# Antibody Fv changes against a Qipengyuania PilZ domain-containing protein

The target is a PilZ domain-containing protein from Qipengyuania, possibly a single domain of it.

Target sequence: MTLQQRTFDRAASNLVIDCIVLRRRERAILCDISASGCRMELFDGFVQLGSTIIFELDERLAFAGEVVWTRGGEAGVQFTKPLPASIMTALEM

Starting Fv, with heavy (HC) and light (LC) chains each numbered sequentially: VH: EVKLHQSGAELVNPGASVKISCKAPGYISTNPRMEWVKQRPGHGLEWIGEINTGNGETNYNEKFKDKATFTADTSSNTAYMQLSSLTSDDSAVYYCAKNLRGYWGQGTTVTVSS VL: DIELTQSPSSMYASLGERVTITCKASQDIDQKLNWFQQKPGKSPKTLIYHANILADGVPSRFSGSGSGQDYSLIISSLEFEDMGIYYCLQGYDFPYTFGGGTKLELK

Predicted structure:
């Protein structure tokens, strides 16, 4: 019997999104997005373990996460709470 | 347009050392990763390694770990690469880059005399 | 080390032609692949991030695609200014490595 993964599908495509890291506005690439987390990389620089990141989908939609691992310039992010369906739909998931 | 500024060309003797500087505009000093790349004339590109100028962490390509040493001076927004024990194989153009996705220096030509 | 094999190593193409340059990785690199253009005497210029994201200021005739081990850079309609050498770079695992380059020349 195959171990069941998360109940949410991850997107195959990369997503460019604005975010706030250490009170600076940055652009990031997100991939493998699920309701509970994603992988990310900043266009310029990198994030550190334990950092809080606020992702801004548009003027009214934002979500937050914490960096839970890093590898080179890439980071794993766990969202502070599961993304609601409205945000998942806006991300085309 | 943002650019990184590197020190000028170097003509050096075999066995000597050279130190290349790379200065970033002030606002990109909050972006701590600086990478170094080698390009030999008529050849491709080689990644030498990187330094996190905020905390001093380095990652070297094993091929260059006994050749290159990275340092940084955060007060001047300047990163440095020292190349030691120079031979003719070290004659190349050396680039600094801040995130290889976007910002490159103009290159520093190092020529090791025969 | 992860090897990147670019094909072709050089090519000639005509103005307006669709050009495809490929980069094959020795293992899955999870779309951690960038494309650069270098003109003679100049620093490299970033064209594509992360396999398929167009860098700011790069003309829309450039695009990237691929996943796993197989990646392509596409120029939909070649212009004179597109001559130069194109490199791929993987950012998946240290040491980061470049492809051998593809020299693109006008017929």
């Amino acid at each position: 019997m195959t171990l069941q993964q998360r109940t949410f599908d991850r997107a195959a495509s990369n997503l460019v999104i604005d975010c706030i890291v250490l009170r600076r506005r940055e652009r990031a690439i997100l991939c493998d997005i699920s309701a509970s987390g994603c992988r990310m990389e900043l266009f310029d620089g990198f994030v550190q373990l334990g950092s809080t990141i606020i992702f801004e989908l548009d003027e009214r939609l934002a979500f937050a996460g914490e960096v839970v691992w890093t590898r080179g310039g890439e980071a794993g992010v766990q969202f502070t709470k599961p993304l609601p369906a409205s945000i998942m739909t806006a991300l085309e998931m | 347009e943002v650019k990184l500024h590197q020190s000028g060309a170097e003509l050096v003797n075999p066995g000597a050392s050279v130190k290349i500087s790379c200065k970033a505009p002030g606002y990109i000093s909050t972006n701590p990763r600086m990478e170094w790349v080698k390009q030999r004339p008529g050849h491709g590109l080689e990644w030498i390694g990187e330094i996190n100028t905020g905390n001093g962490e380095t990652n070297y390509n094993e091929k260059f770990k006994d050749k290159a040493t990275f340092t940084a001076d955060t007060s001047s927004n300047t990163a440095y690469m020292q190349l030691s024990s120079l031979t003719s194989d070290d004659s190349a153009v050396y680039y600094c880059a801040k995130n290889l996705r976007g910002y490159w220096g103009q290159g520093t030509t190092v020529t090791v005399s025969s | 080390d992860i090897e990147l094999t670019q094909s072709p190593s050089s090519m000639y193409a005509s103005l307006g032609e669709r050009v495809t340059i490929t980069c094959k990785a020795s293992q899955d690199i999870d779309q951690k692949l960038n494309w650069f253009q270098q003109k003679p005497g100049k620093s490299p210029k970033t064209l594509i991030y992360h396999a398929n994201i167009l860098a700011d200021g790069v003309p829309s005739r450039f695009s990237g695609s691929g996943s796993g081990q197989d990646y392509s850079l596409i120029i939909s309609s070649l212009e004179f200014e597109d001559m130069g050498i194109y490199y791929c770079l993987q950012g998946y695992d240290f040491p980061y490595t470049f492809g051998g380059g593809t020299k693109l020349e006008l017929k």

All structures and binding effects described here are predicted by computation, not measured.

## Step 1. HC Pro32

Changing HC proline 32 to leucine is predicted to be unfavorable for binding. In CDR-H1, Pro32 only grazes target Phe46. The variant cannot be placed reliably on the target, so its contacts are unknown. Proline restricts the backbone and may help shape this loop. The starting design remains the running best.

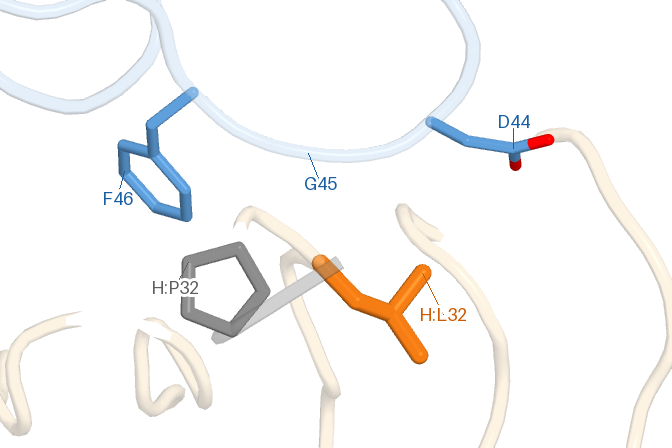
HC proline 32 to leucine near target Asp44, Gly45 and Phe46, with the old side chain gray, the new one orange and target residues blue. The close-ups each come from a single predicted structure, whose polar contacts are dashed; the discussion ignores those that don't recur across predictions.

## Step 2. HC Asn99

Changing HC asparagine 99 to arginine raises predicted affinity sharply. Asn99, in CDR-H3, has no stable target contact, and Arg99 only brushes target Glu41. Elsewhere, the HC Ile28 backbone gains a hydrogen bond to target Arg24, and HC Lys98 settles against target Asp44. The direct contact hardly explains so large a gain, though positive charge may suit this acidic patch. Arg99 is carried forward.

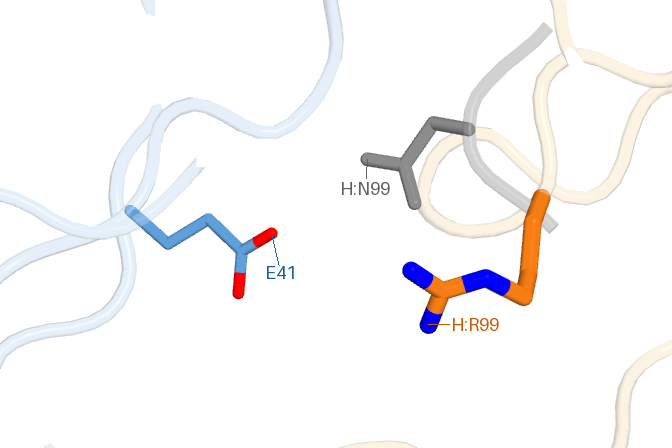
HC asparagine 99 to arginine near target Glu41, with the old binder overlaid on the new pose.

## Step 3. HC Lys98

Under the change of HC lysine 98 to arginine, predicted affinity goes down. Lys98, in CDR-H3, both lies against target Asp44 and forms a salt bridge with it. Arginine keeps the bridge but loses the close fit, suggesting that shape matters here as well as charge. Lys98 stays.

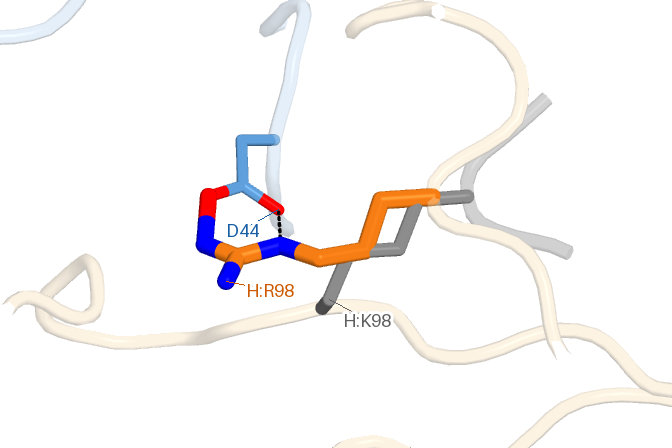
HC lysine 98 to arginine beside target Asp44.

## Step 4. HC Arg101

With HC arginine 101 changed to lysine, modelled binding comes out stronger than for the running best. Arg101, in CDR-H3, rests against target Phe43 and Asp44 and forms a salt bridge with the latter. Lysine loses the bridge but still touches Asp44, and makes a backbone-to-backbone hydrogen bond with Phe43.

CDR-H1 shifts too: HC Tyr27 gains a hydrogen bond to target Glu26, while HC Thr30 loses one and HC Ser29 releases target Asp44. The slimmer side chain may let both loops seat better. Lys101 is carried forward.

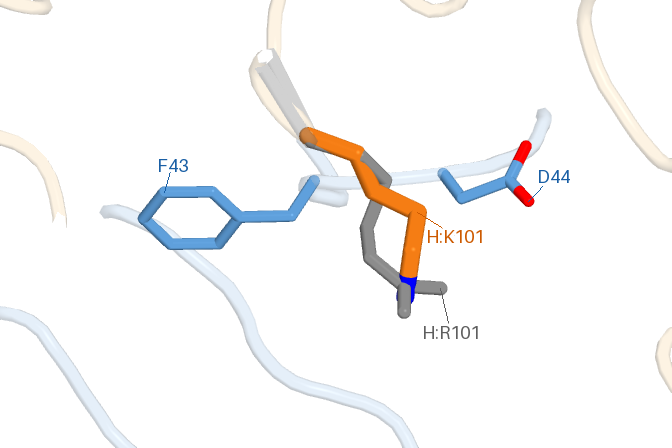
HC arginine 101 to lysine beside target Phe43 and Asp44.

## Step 5. HC Asn52

For HC asparagine 52 to tyrosine, the predicted verdict is a loss. Asn52, in CDR-H2, sits against target Phe46, and tyrosine extends that contact to Gly45. HC Thr30 gains contact with target Arg24, but HC Arg33 leaves target Gly45, and the hydrogen bonds from HC Tyr27 to target Glu26 and HC Asn31 to target Phe46 disappear. The ring may crowd its neighbors. Asn52 stays.

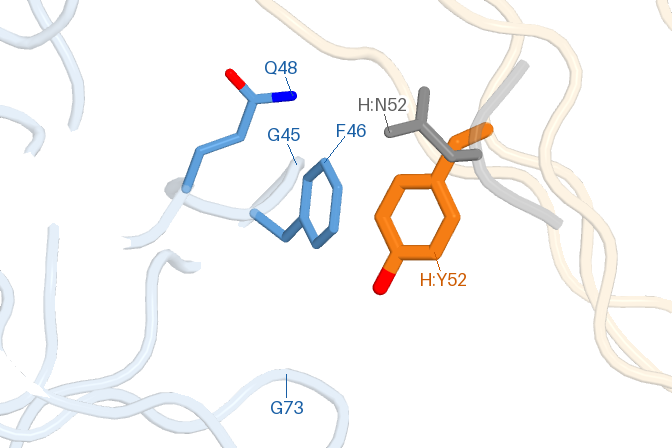
HC asparagine 52 to tyrosine near target Gly45, Phe46, Gln48 and Gly73.

## Step 6. HC Tyr27 and Ser29

Changing HC tyrosine 27 to asparagine and HC serine 29 to proline is predicted to be unfavorable. In CDR-H1, Tyr27 hydrogen-bonds to target Glu26 and leans on Asp44, whereas the shorter asparagine holds neither. Ser29 skims target Arg24 and Glu26, and Pro29 makes a backbone hydrogen bond to Arg24.

HC Lys101 trades its backbone bond with target Phe43 for a salt bridge to Glu26, and HC Asn31 moves from target Phe46 to Asp44. Losing these backbone bonds may be the cost, though neither change is isolated. Both are dropped.

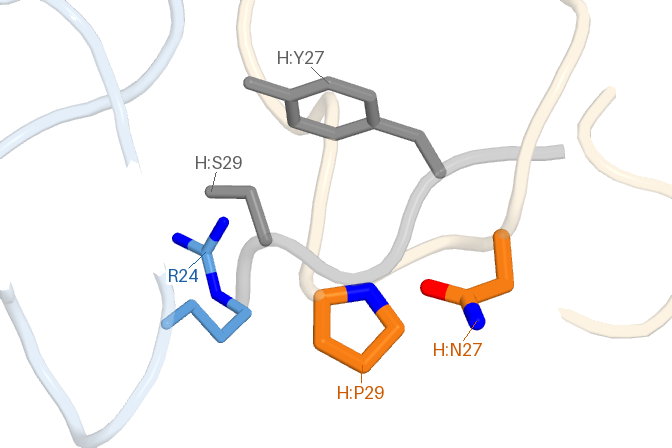
HC tyrosine 27 to asparagine and serine 29 to proline near target Arg24, with the old binder overlaid on the new pose.

## Step 7. HC Ile28 and LC Phe94

Changing HC isoleucine 28 to leucine and LC phenylalanine 94 to leucine lowers predicted affinity. Ile28, in CDR-H1, has a backbone hydrogen bond to target Arg24, and Phe94, in CDR-L3, covers target Gly72. Neither leucine keeps a lasting contact. HC Thr30 takes over the Arg24 bond, but HC Asn31 again leaves target Phe46. A flat ring plausibly suits the exposed backbone of a glycine, but either change could be responsible. Neither is kept.

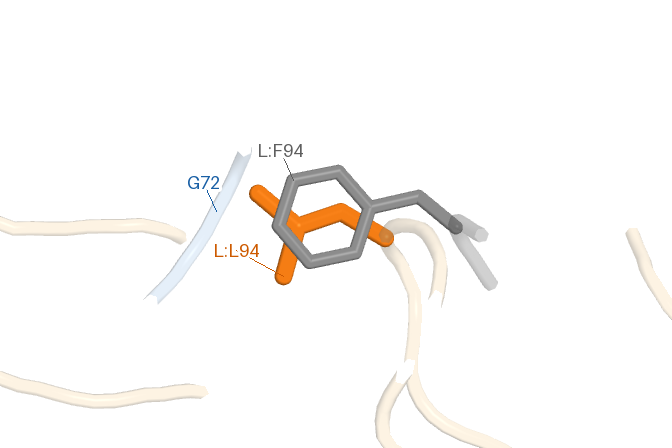
LC phenylalanine 94 to leucine near target Gly72.

## Step 8. HC Asn31

Under the change of HC asparagine 31 to phenylalanine, expected affinity goes down. Asn31, in CDR-H1, touches target Phe46 and pairs with its backbone. Phe31 instead lies against target Glu26 and Asp44, acidic residues that are probably poor partners for a hydrophobic ring. HC Lys101 also loses its backbone bond to target Phe43. Asn31 stays.

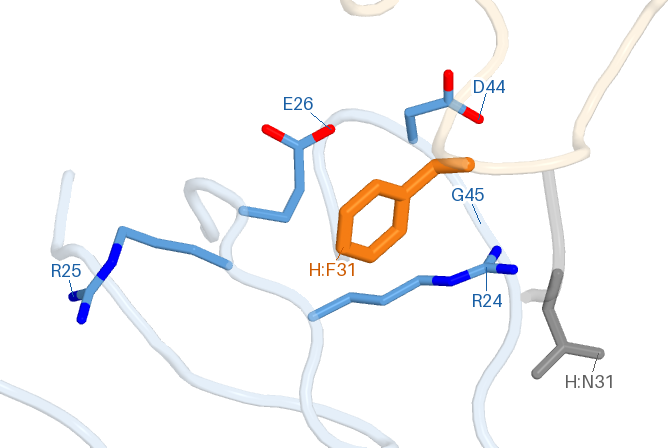
HC asparagine 31 to phenylalanine near target Arg24, Arg25, Glu26, Asp44 and Gly45, with the old binder overlaid on the new pose.

## Step 9. HC Glu50

With HC glutamate 50 changed to proline, modelled binding comes out far weaker than for the running best. Both residues touch target Phe46 from CDR-H2, so the local contact does not explain the drop. HC Arg99 gains a salt bridge to target Glu41, while HC Tyr27 and Lys101 lose their hydrogen bonds to the target. Proline lacks a backbone amide hydrogen and may distort the binder here. Glu50 stays.

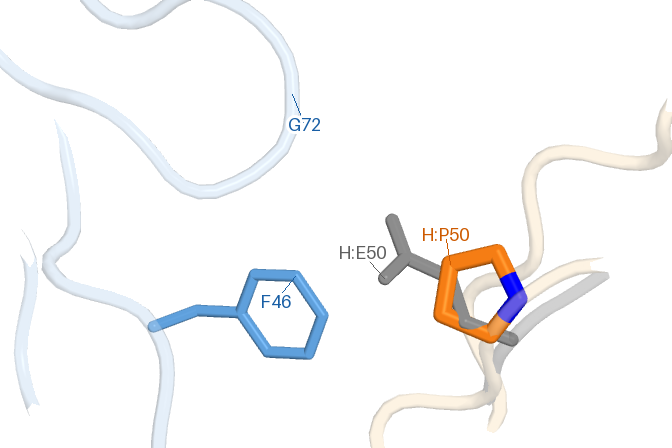
HC glutamate 50 to proline near target Phe46 and Gly72.

## Step 10. HC Lys98

For HC lysine 98 to asparagine, the predicted verdict is a large loss. The salt bridge and snug fit with target Asp44 give way to hydrogen bonds with Asp44 and the Phe43 backbone. HC Ser29, Arg33 and Arg99 gain polar contacts, but HC Asn31 releases target Phe46. Together with step 3, this suggests that the site prefers both lysine's charge and its shape. Lys98 stays.

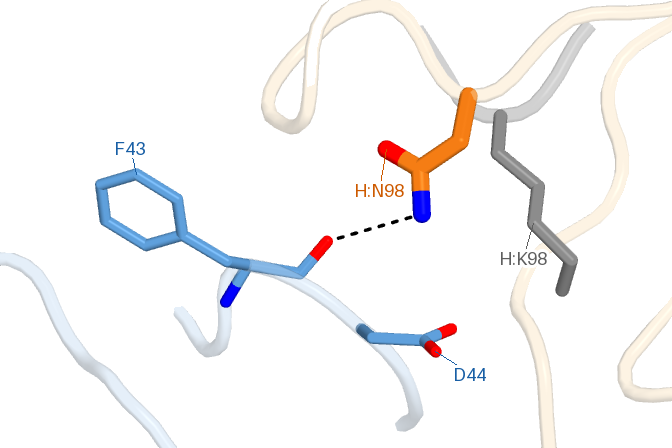
HC lysine 98 to asparagine beside target Phe43 and Asp44.

## Step 11. HC Glu50 and Leu100

Changing HC glutamate 50 to glutamine and HC leucine 100 to aspartate is predicted to be strongly unfavorable. Glu50 touches target Phe46, and Leu100, in CDR-H3, rests on target Glu41 and Phe43. The variant has no dependable modelled position on the target. Aspartate would replace a hydrophobic contact with negative charge beside Glu41, a plausible penalty, but glutamine may contribute too. Both are dropped.

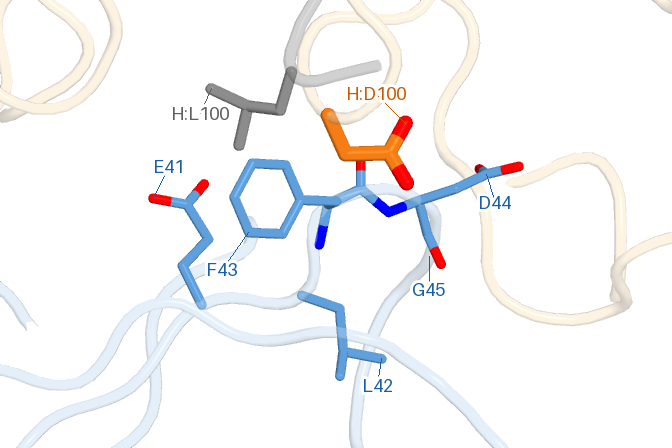
HC leucine 100 to aspartate near target Glu41, Leu42, Phe43, Asp44 and Gly45, with the variant overlaid on the earlier design's pose.

## Step 12. HC Tyr27 and Ser29

Changing HC tyrosine 27 to leucine and HC serine 29 to leucine lowers predicted affinity sharply. Tyr27's contacts with target Glu26 and Asp44 vanish, and neither leucine engages the target consistently. As in step 6, HC Asn31 and Lys101 lose their backbone bonds to target Phe46 and Phe43. Aliphatic side chains may suit this charged surface poorly, though the two effects cannot be separated. Neither change is kept.

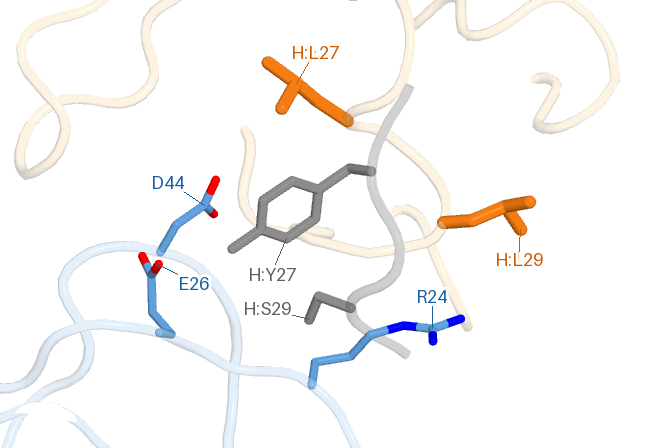
HC tyrosine 27 to leucine and serine 29 to leucine near target Arg24, Glu26 and Asp44.

## Step 13. HC Thr30

Under the change of HC threonine 30 to serine, predicted affinity holds about steady. Thr30, in CDR-H1, lightly touches target Leu22. Ser30 hydrogen-bonds to target Arg24, while HC Tyr27 loses its bond to target Glu26, and these effects may cancel. Thr30 stays.

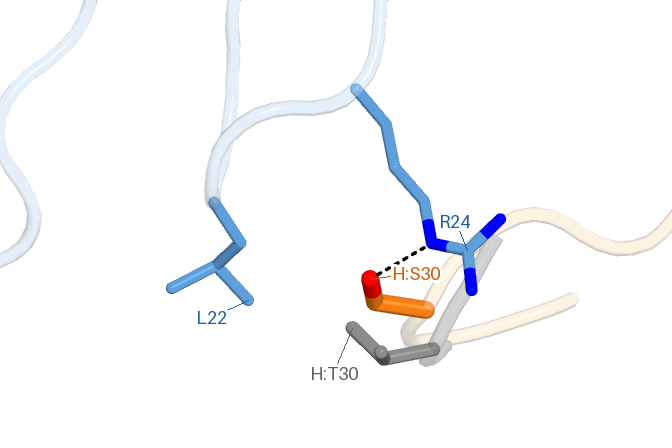
HC threonine 30 to serine near target Leu22 and Arg24.

## Step 14. HC Pro32

With HC proline 32 changed to leucine, now alongside Arg99 and Lys101, modelled binding comes out far weaker than for the running best. Pro32 skims target Asp44, Gly45 and Phe46, and leucine makes equally faint contact with Arg24 and Asp44. Neighboring HC Asn31 loses its hold on target Phe46. As in step 1, proline's role appears to be shaping the loop. Pro32 stays.

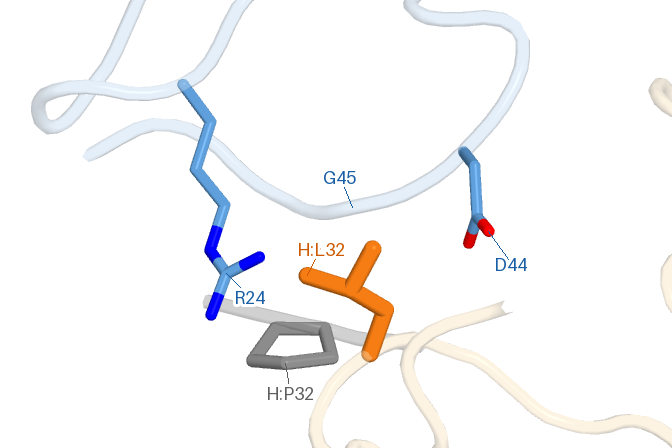
HC proline 32 to leucine near target Arg24, Asp44 and Gly45.

## Step 15. LC Tyr49 and Tyr92

For LC tyrosine 49 to asparagine with LC tyrosine 92 to tryptophan, the predicted verdict is a large gain. Framework Tyr49 rests on target Phe43, whereas asparagine only brushes Phe43 and Ile29. In CDR-L3, Tyr92 has marginal contact with target Arg71, while tryptophan lies against it and adds a backbone hydrogen bond. HC Lys101 loses contact with target Asp44, and LC Ile53 with target Ile29.

A broad indole suits an arginine partner, and the smaller asparagine may ease crowding, but neither change is tested alone. Both are carried forward.

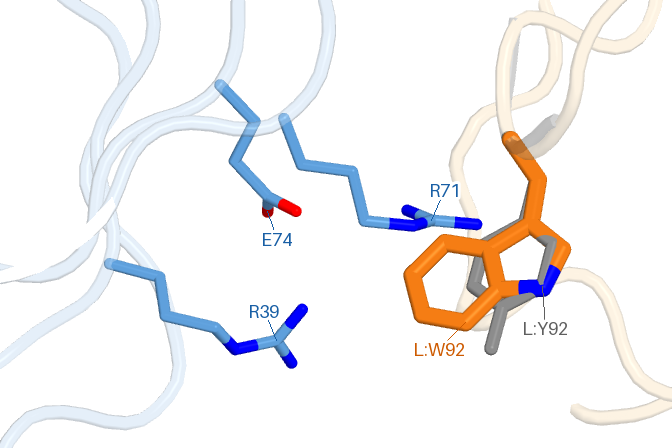
LC tyrosine 92 to tryptophan near target Arg39, Arg71 and Glu74.

## The resulting design

The best design overall comes from step 15 and carries HC Arg99, HC Lys101, LC Asn49 and LC Trp92. It is predicted to bind far better than the starting Fv, with a confidently modelled interface.

Final sequence: VH: EVKLHQSGAELVNPGASVKISCKAPGYISTNPRMEWVKQRPGHGLEWIGEINTGNGETNYNEKFKDKATFTADTSSNTAYMQLSSLTSDDSAVYYCAKRLKGYWGQGTTVTVSS VL: DIELTQSPSSMYASLGERVTITCKASQDIDQKLNWFQQKPGKSPKTLINHANILADGVPSRFSGSGSGQDYSLIISSLEFEDMGIYYCLQGWDFPYTFGGGTKLELK

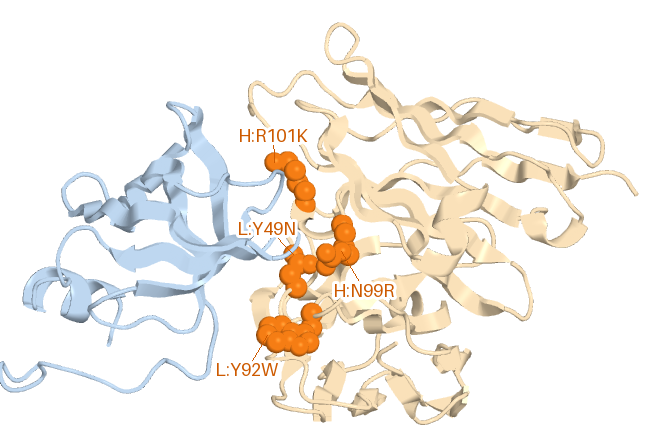
The final complex, with the target pale blue, the binder pale orange and side chains that differ from the start as orange spheres.

## What the predictions favor

At the target's Glu41 to Phe46 stretch, the predictions favor positive charge and close fit. HC Lys98 pairs with Asp44, HC Arg33 pairs with Glu41, and hydrophobic HC Leu100 covers Phe43. Arginine is preferred at HC 99 and lysine at HC 101, although neither is a prominent final contact. Target Phe46 is surrounded by HC Asn31, Arg33, Glu50 and Asn52, and its backbone bond to Asn31 disappears in many variants predicted to be weaker. HC Ile28 and Thr30 hydrogen-bond to target Arg24, and serine serves about equally well at HC 30.

The light chain supplies complementary charges: LC Asp30, Asp56 and Asp93 meet target Arg39, Arg27 and Arg71, respectively, and LC Lys32 meets target Glu74. LC His50 and Ile53 cover the patch around target Asn14, Val16 and Ile29. Aromatic LC Trp92 and Phe94 lie against target Arg71 and Gly72, with Trp92 supported only in combination with LC Asn49.

The predictions disfavor aromatic rings at HC 31 and 52, leucine at HC 32, proline at HC 50, and arginine or asparagine at HC 98. Paired changes also argue, less directly, against replacing HC Tyr27 or placing an acid at HC 100. New contacts tend not to help when they come at the expense of the backbone bond to target Phe46.